# Side-chain swaps in a nanobody against a bacterial SH3 domain

Our target is a bacterial SH3 domain from Anaerostipes hadrus: MKATVCNCEKLCVRANPSKDSNVLTIIDVDTVLECELGESTDWCSITKINGIPAIGYCMSRYLKTDESNNRKEVKHG

Our starting nanobody, numbered sequentially along the chain, is: QVQLVESGGGLVRPGGSLRLSCAASGSSFRFDEMGWYRQAPGKQRELVARIFRGGSTDYADSVKGRFTISRDNAKNAVYLQMNSLKPEDTAVYYCNAERQRDYFEDYWGQGTQVTVSS

In silico complex, binder last:
């Protein structure tokens, strides 16, 4: 699913779904990523960052998903 | 360094109210998240409520509708209004503030006791 970083200026991408795991990289607010929710709803498993394949985990509470970010798409005939 | 100082704890009867306050000192940092956790004897520390820099909030299911978290960014402070208190709310309440960086920044207060008993 597509998600956008929110609720922070920067967000850690981590090696494992834990606050204690190593930080792999840091991404900025409004970064678009693709991710999957794991067994725990606290963490998302990343598959892409800005359209580029990537690996890691982010805390779900700092992500807006398409379901939670229900922006209207402008339609014109 | 950042220090978090809690206040407002105490003894209250069931159905009563308390307001917890937590102020951060030693920096004008804007934290990504501030919140309250609690720990009862023999139990693990659990989230009560958190509030993000943009104003969004999360609450534990057990406190929804009874507790309200708020923050004052100018004072680097977070507040927890606790209404309709129950004996199961008895715990030490800890203030927490977090900032996402190259390494983990996570600050905790010393805790304030809340006791709900007749």
């Amino acid at each position: 699913m597509k998600a956008t970083v929110c609720n922070c200026e920067k967000l850690c991408v981590r090696a494992n779904p834990s606050k204690d795991s190593n930080v792999l990289t840091i991404i900025d607010v409004d970064t678009v990523l693709e991710c999957e929710l794991g067994e725990s709803t606290d963490w998302c498993s990343i598959t892409k960052i800005n359209g580029i394949p990537a690996i890691g985990y982010c805390m779900s509470r700092y992500l807006k998903t398409d379901e939670s970010n229900n922006r209207k798409e402008v339609k014109h005939g | 360094q950042v220090q978090l100082v809690e206040s407002g704890g105490g003894l209250v009867r069931p159905g009563g109210s308390l307001r917890l306050s937590c102020a951060a000192s030693g920096s004008s940092f804007r934290f990504d998240e501030m919140g309250w956790y609690r720990q009862a004897p023999g139990k693990q520390r659990e989230l009560v409520a958190r509030i993000f820099r943009g104003g969004s909030t999360d609450y534990a299911d057990s406190v929804k509708g009874r507790f309200t978290i708020s923050r004052d960014n100018a004072k680097n402070a977070v507040y927890l209004q606790m209404n309709s208190l129950k004996p199961e709310d008895t715990a030490v309440y800890y203030c927490n503030a977090e900032r996402q960086r190259d390494y983990f920044e996570d600050y905790w207060g010393q805790g304030t006791q809340v006791t709900v008993s007749s």

Every structure, and every gain, loss or tie in binding, is computed rather than measured.

1. Predicted binding by the E33->D, R101->S, F104->N variant trails that of the parent, our term for the best design so far. In the parent, E33 in CDR1 forms a salt bridge with the target's R61 and hydrogen-bonds to its Y62. In CDR3, R101 grazes target C12 and I26, and F104 rests against K19. The variant has no reliable placement. Aspartate may be too short to stand in for E33, but we cannot separate the three swaps.

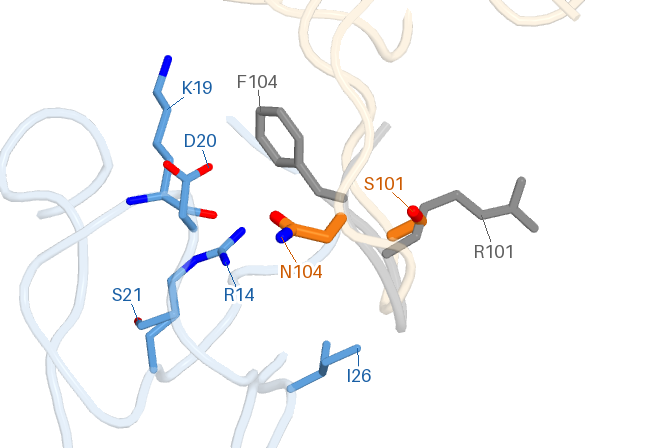
F104->N and R101->S laid onto the parent's pose near R14, K19 and I26, with old side chains gray, new ones orange and target residues blue. Throughout, dashed lines are the polar contacts of just the one model drawn; the discussion ignores those that don't recur across predictions.

2. Binding after G54->Y and F104->L is predicted to be stronger. Glycine 54 in CDR2 made no lasting contact, whereas tyrosine lies against the target's N7 and C8. L104 loses the hold phenylalanine had on target K19, and the binder settles differently. The new ring plausibly helps by covering more surface, though neither swap is tested alone. Both pass into the new parent.

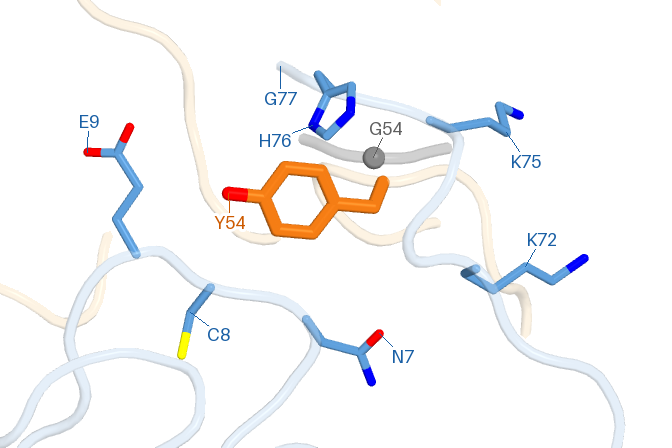
G54->Y beside target N7, C8 and E9.

3. The R101->Q variant is expected to engage the target about as strongly as the parent does. In the resettled complex, R101 pairs with the target's E9 and leans on K10. Glutamine keeps only the K10 contact, so that salt bridge seems dispensable. We keep arginine.

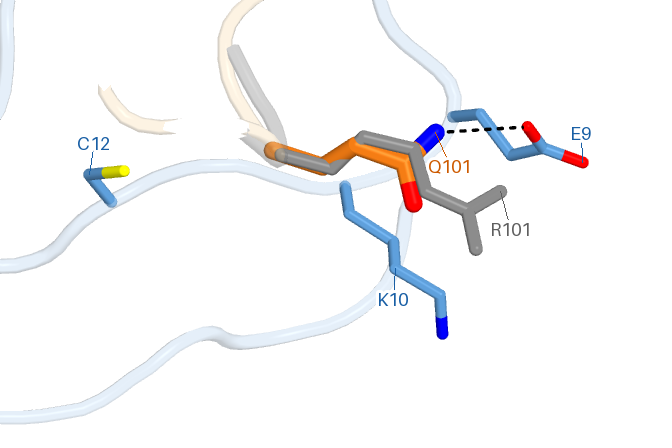
R101->Q with target E9, K10 and C12.

4. With D32->W, G55->S and R101->L, the modelled complex weakens sharply. D32 in CDR1 sits against the target's C8 and Y62 and hydrogen-bonds to the E9 backbone. G55 has no regular partner, while R101 meets target E9 and K10. The variant's position is uncertain. Tryptophan could crowd the site of the small aspartate, but that is an inference, and the parent stands.

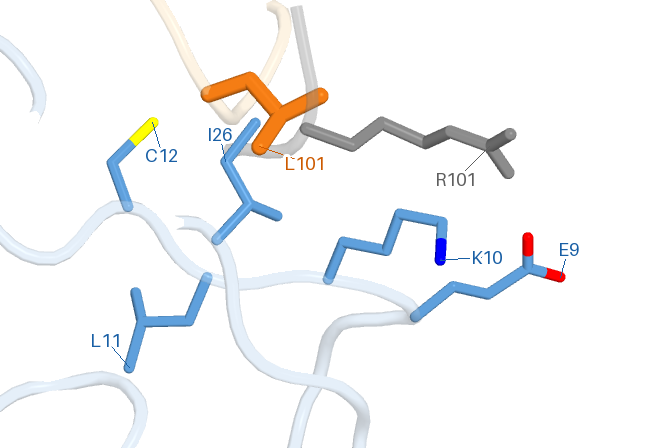
R101->L near target E9, K10 and I26.

5. G55->W is a probable wash for predicted binding. Neither glycine nor tryptophan at this CDR2 position stays in touch with the target. Bulk apparently achieves little without a surface to meet, and glycine stays.

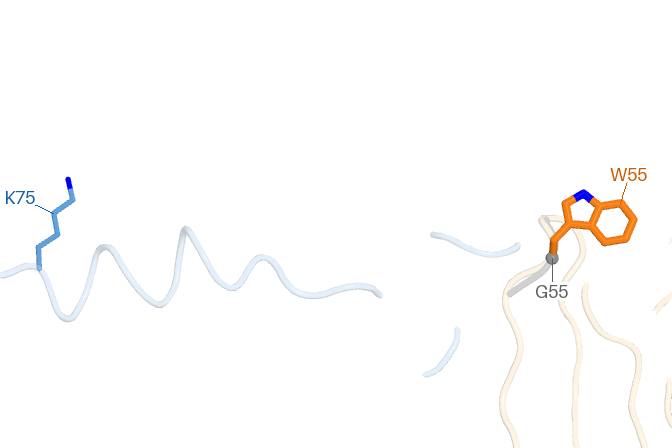
G55->W with target K75.

6. D32->N probably impairs binding, by our prediction. Asparagine is close to aspartate in size but uncharged, and the variant cannot be placed with confidence. The carboxylate may be the better acceptor for the target's E9 backbone, while also fitting against C8 and Y62. We retain D32.

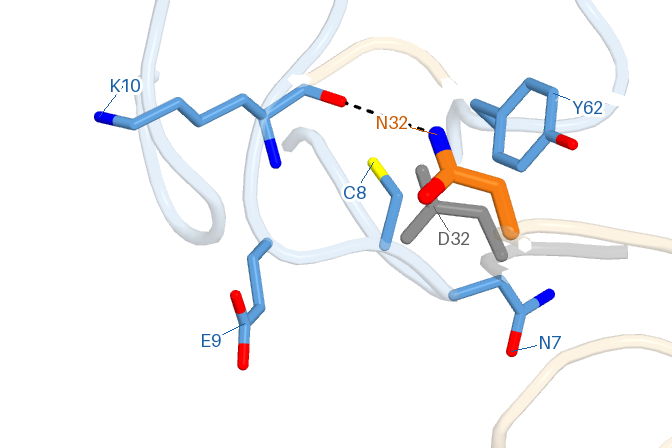
D32->N among target C8, E9 and Y62.

7. Computed binding by the R53->G, E105->G variant resembles that of the parent. R53 in CDR2 lies along the target's E9 and forms a salt bridge with it, whereas glycine merely brushes N7. E105 in CDR3 loses a faint contact with target R14. Another charge pair with E9 looks expendable, perhaps because water competes for it. Neither swap is kept.

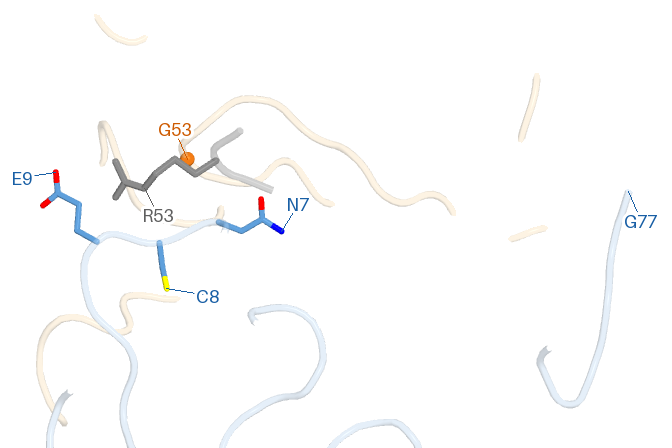
R53->G near target N7, C8 and E9.

8. Binding after F52->Y and Q100->W is predicted to be much weaker. F52 in CDR2 nestles among the target's N7, R61 and Y62, and Q100 in CDR3 lies against L11 and Y62. No dependable arrangement emerges for the variant. Both swaps enlarge side chains already in contact, so either might overfill its site. We discard both.

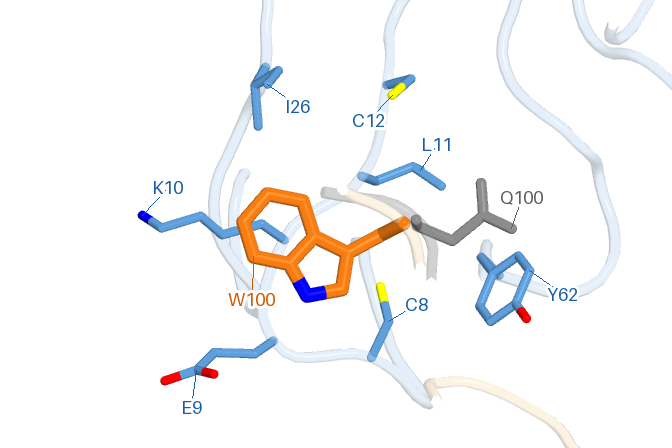
Q100->W near target K10, L11, C12 and Y62.

9. The F52->P variant is expected to engage the target far less strongly than the parent does, and where it sits is unclear. Proline removes the ring that meets target N7, R61 and Y62, and it also constrains the backbone. Either effect could explain the loss. Phenylalanine remains.

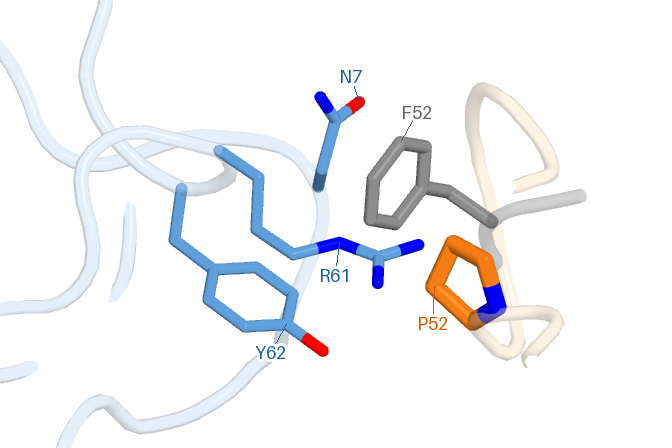
F52->P facing target N7, R61 and Y62.

10. Owing to Y54->W, the modelled complex weakens. Tyrosine fits against the target's N7 and C8, but tryptophan yields no trustworthy placement. Being aromatic seems insufficient here; the larger ring system may fit this loop poorly, or the hydroxyl may matter. We keep tyrosine.

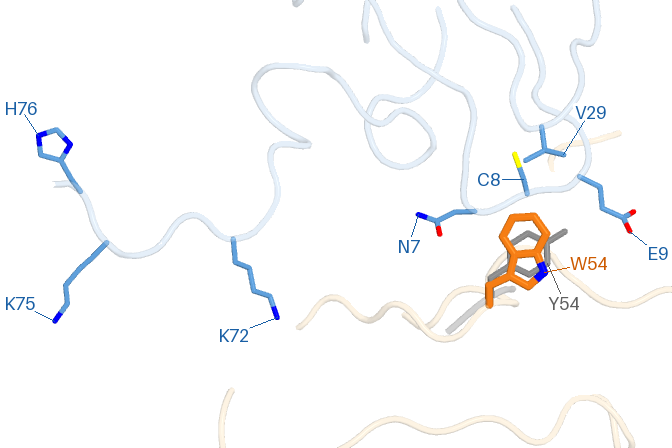
Y54->W beside target N7, C8 and E9.

11. F29->S, Y54->D and Q100->M together are a probable large impairment to predicted binding. F29 in CDR1 has no persistent target contact. Y54 covers target N7 and C8, and Q100 meets L11 and Y62. The variant's docking is unresolved. Aspartate removes a ring and brings negative charge near the target's E9, which could hurt, but the other swaps may contribute. None is kept.

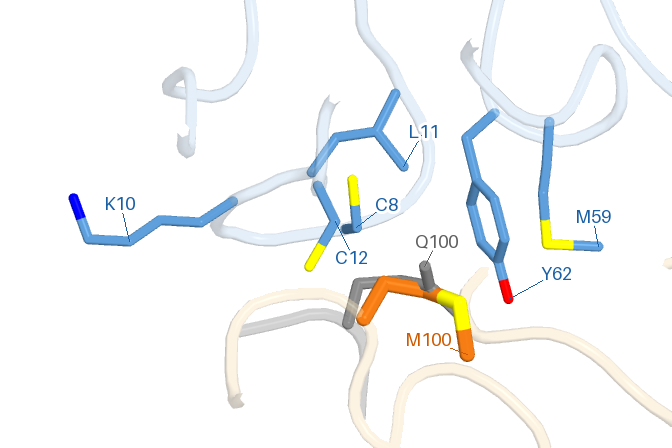
Q100->M near target L11, C12 and Y62.

12. R101->L with E105->A probably makes no difference to computed binding. Leucine gives up the salt bridge to the target's E9, keeps K10 and reaches I26. Alanine drops the glancing contact with target R14. The parent stays, but since leucine is tolerated here, R101->L is an unlikely cause of the loss in variant 4.

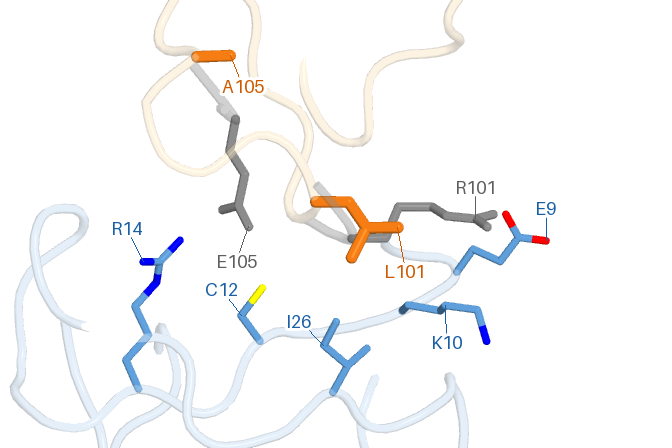
R101->L and E105->A with target E9, K10, R14 and I26.

13. Predicted binding by the E98->I variant resembles that of the parent. E98 in CDR3 forms salt bridges with the target's K19 and R61, while isoleucine only skims R61 and Y62. The contacts do not explain the tie, though the cost of stripping water from glutamate may offset its pairing. Isoleucine is not adopted.

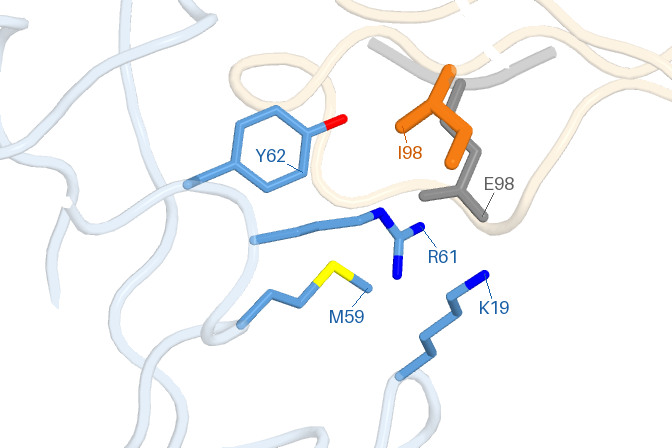
E98->I among target K19, R61 and Y62.

14. Binding after S56->A, D58->E and E98->Y is predicted to be stronger. In CDR2, position 56 trades a hydrogen bond with the target's N7 for a light touch, and position 58 still just grazes R61. Y98 exchanges the salt bridges for packing against target K19 and M59, and the binder's Q100 gains contact with K10. A ring suits the nonpolar stretches of lysine and methionine, though no variant isolates its effect. All three swaps enter the parent.

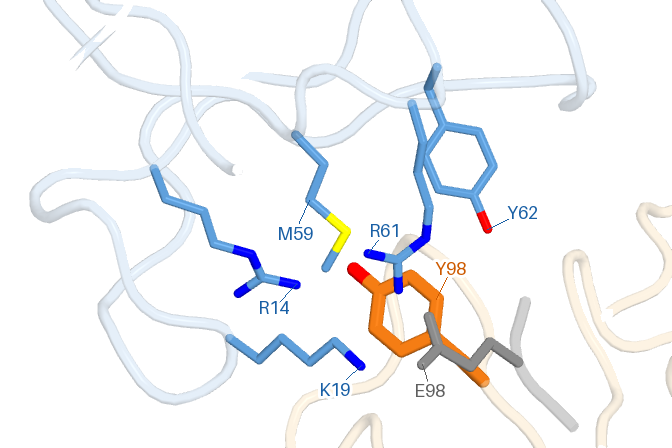
E98->Y with target R14, K19, M59 and R61.

15. The D102->F variant is expected to engage the target far more strongly than the parent does. Aspartate at this CDR3 position has no stable partner in the parent. Phenylalanine lies across the target's V23, T25 and I26, a largely nonpolar patch that a ring can shield from water. That likely explains the gain. The binder's D32 also regains its hydrogen bond to the target's E9 backbone, and R53 picks up C8. This becomes the parent.

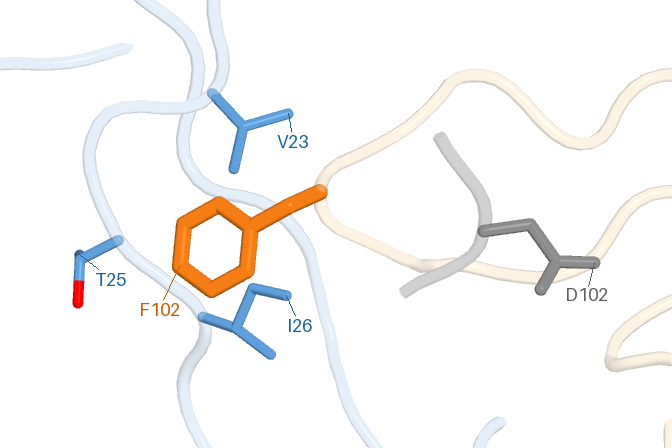
D102->F by target V23, T25 and I26, with the old binder laid onto the new pose.

16. With R50->H and Y54->N, the modelled complex weakens greatly. R50 in CDR2 rests against the target's R61 despite their like charges, and Y54 covers N7 and C8. The variant finds no convincing seat. Histidine might ease the repulsion, but both replacements are shorter and may sacrifice packing. We keep neither.

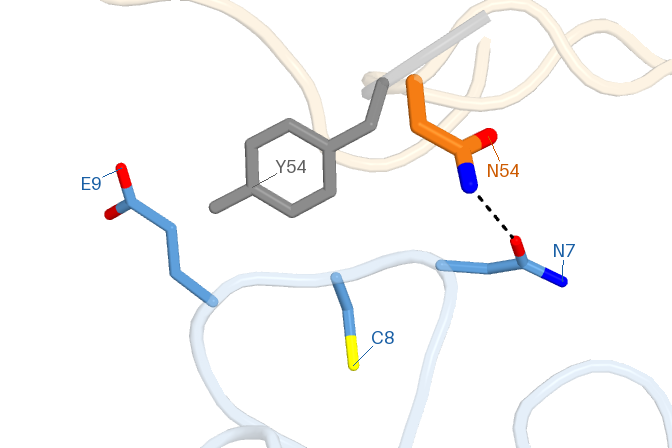
Y54->N beside target N7, C8 and E9.

17. D32->L, E33->D and F52->H together are a probable severe impairment to predicted binding, with the variant's placement in doubt. Leucine cannot make D32's side-chain hydrogen bond to the target's E9 backbone. Aspartate shortens the reach toward target R61 and Y62, and histidine puts a smaller, polar ring where F52 meets those residues and N7. Any of these could hurt, and the parent stands.

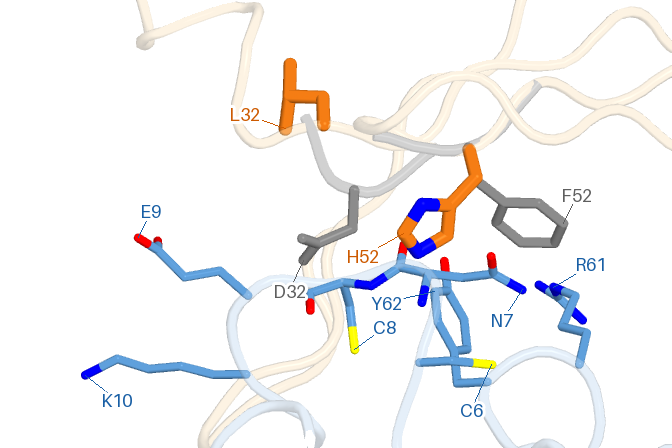
F52->H and D32->L laid onto the parent's pose near target N7, C8, E9, R61 and Y62.

The best design overall is variant 15, which carries G54->Y, S56->A, D58->E, E98->Y, D102->F and F104->L. It is predicted to bind far better than the start, with moderate confidence in the interface.

Its sequence is: QVQLVESGGGLVRPGGSLRLSCAASGSSFRFDEMGWYRQAPGKQRELVARIFRYGATEYADSVKGRFTISRDNAKNAVYLQMNSLKPEDTAVYYCNAYRQRFYLEDYWGQGTQVTVSS

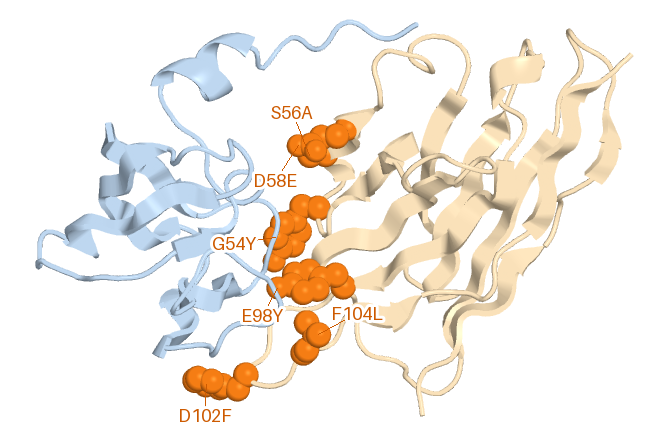
The whole final complex, with the target pale blue, the binder pale orange and side chains that differ from the start as orange spheres.

So what does this target want? The predictions most clearly favor a hydrophobic ring, F102, over the target's V23, T25 and I26. Around the target's N7, C8, E9, R61 and Y62, they favor F52, Y54 and the small, acidic D32, each of which loses ground in its one lone replacement. The binder's E33, R50 and Q100 are also worth keeping, although they are only ever swapped in groups. E33 reaches target R61 and Y62, R50 rests on R61, and the polar Q100 hydrogen-bonds to the backbone of K10 and C12.

The favored design also places Y98 against the target's K19 and M59, with a hydrogen bond to R14. Its L104 now touches that same lysine, and its D106 forms a salt bridge with it.

The predictions offer little reward for bulk at binder position 55, or for salt bridges from positions 53 and 101. They argue against neutralizing D32, putting proline at 52, or departing from tyrosine at 54. Above all, they favor preserving the fit around the target's Y62 while covering its nonpolar patch at I26.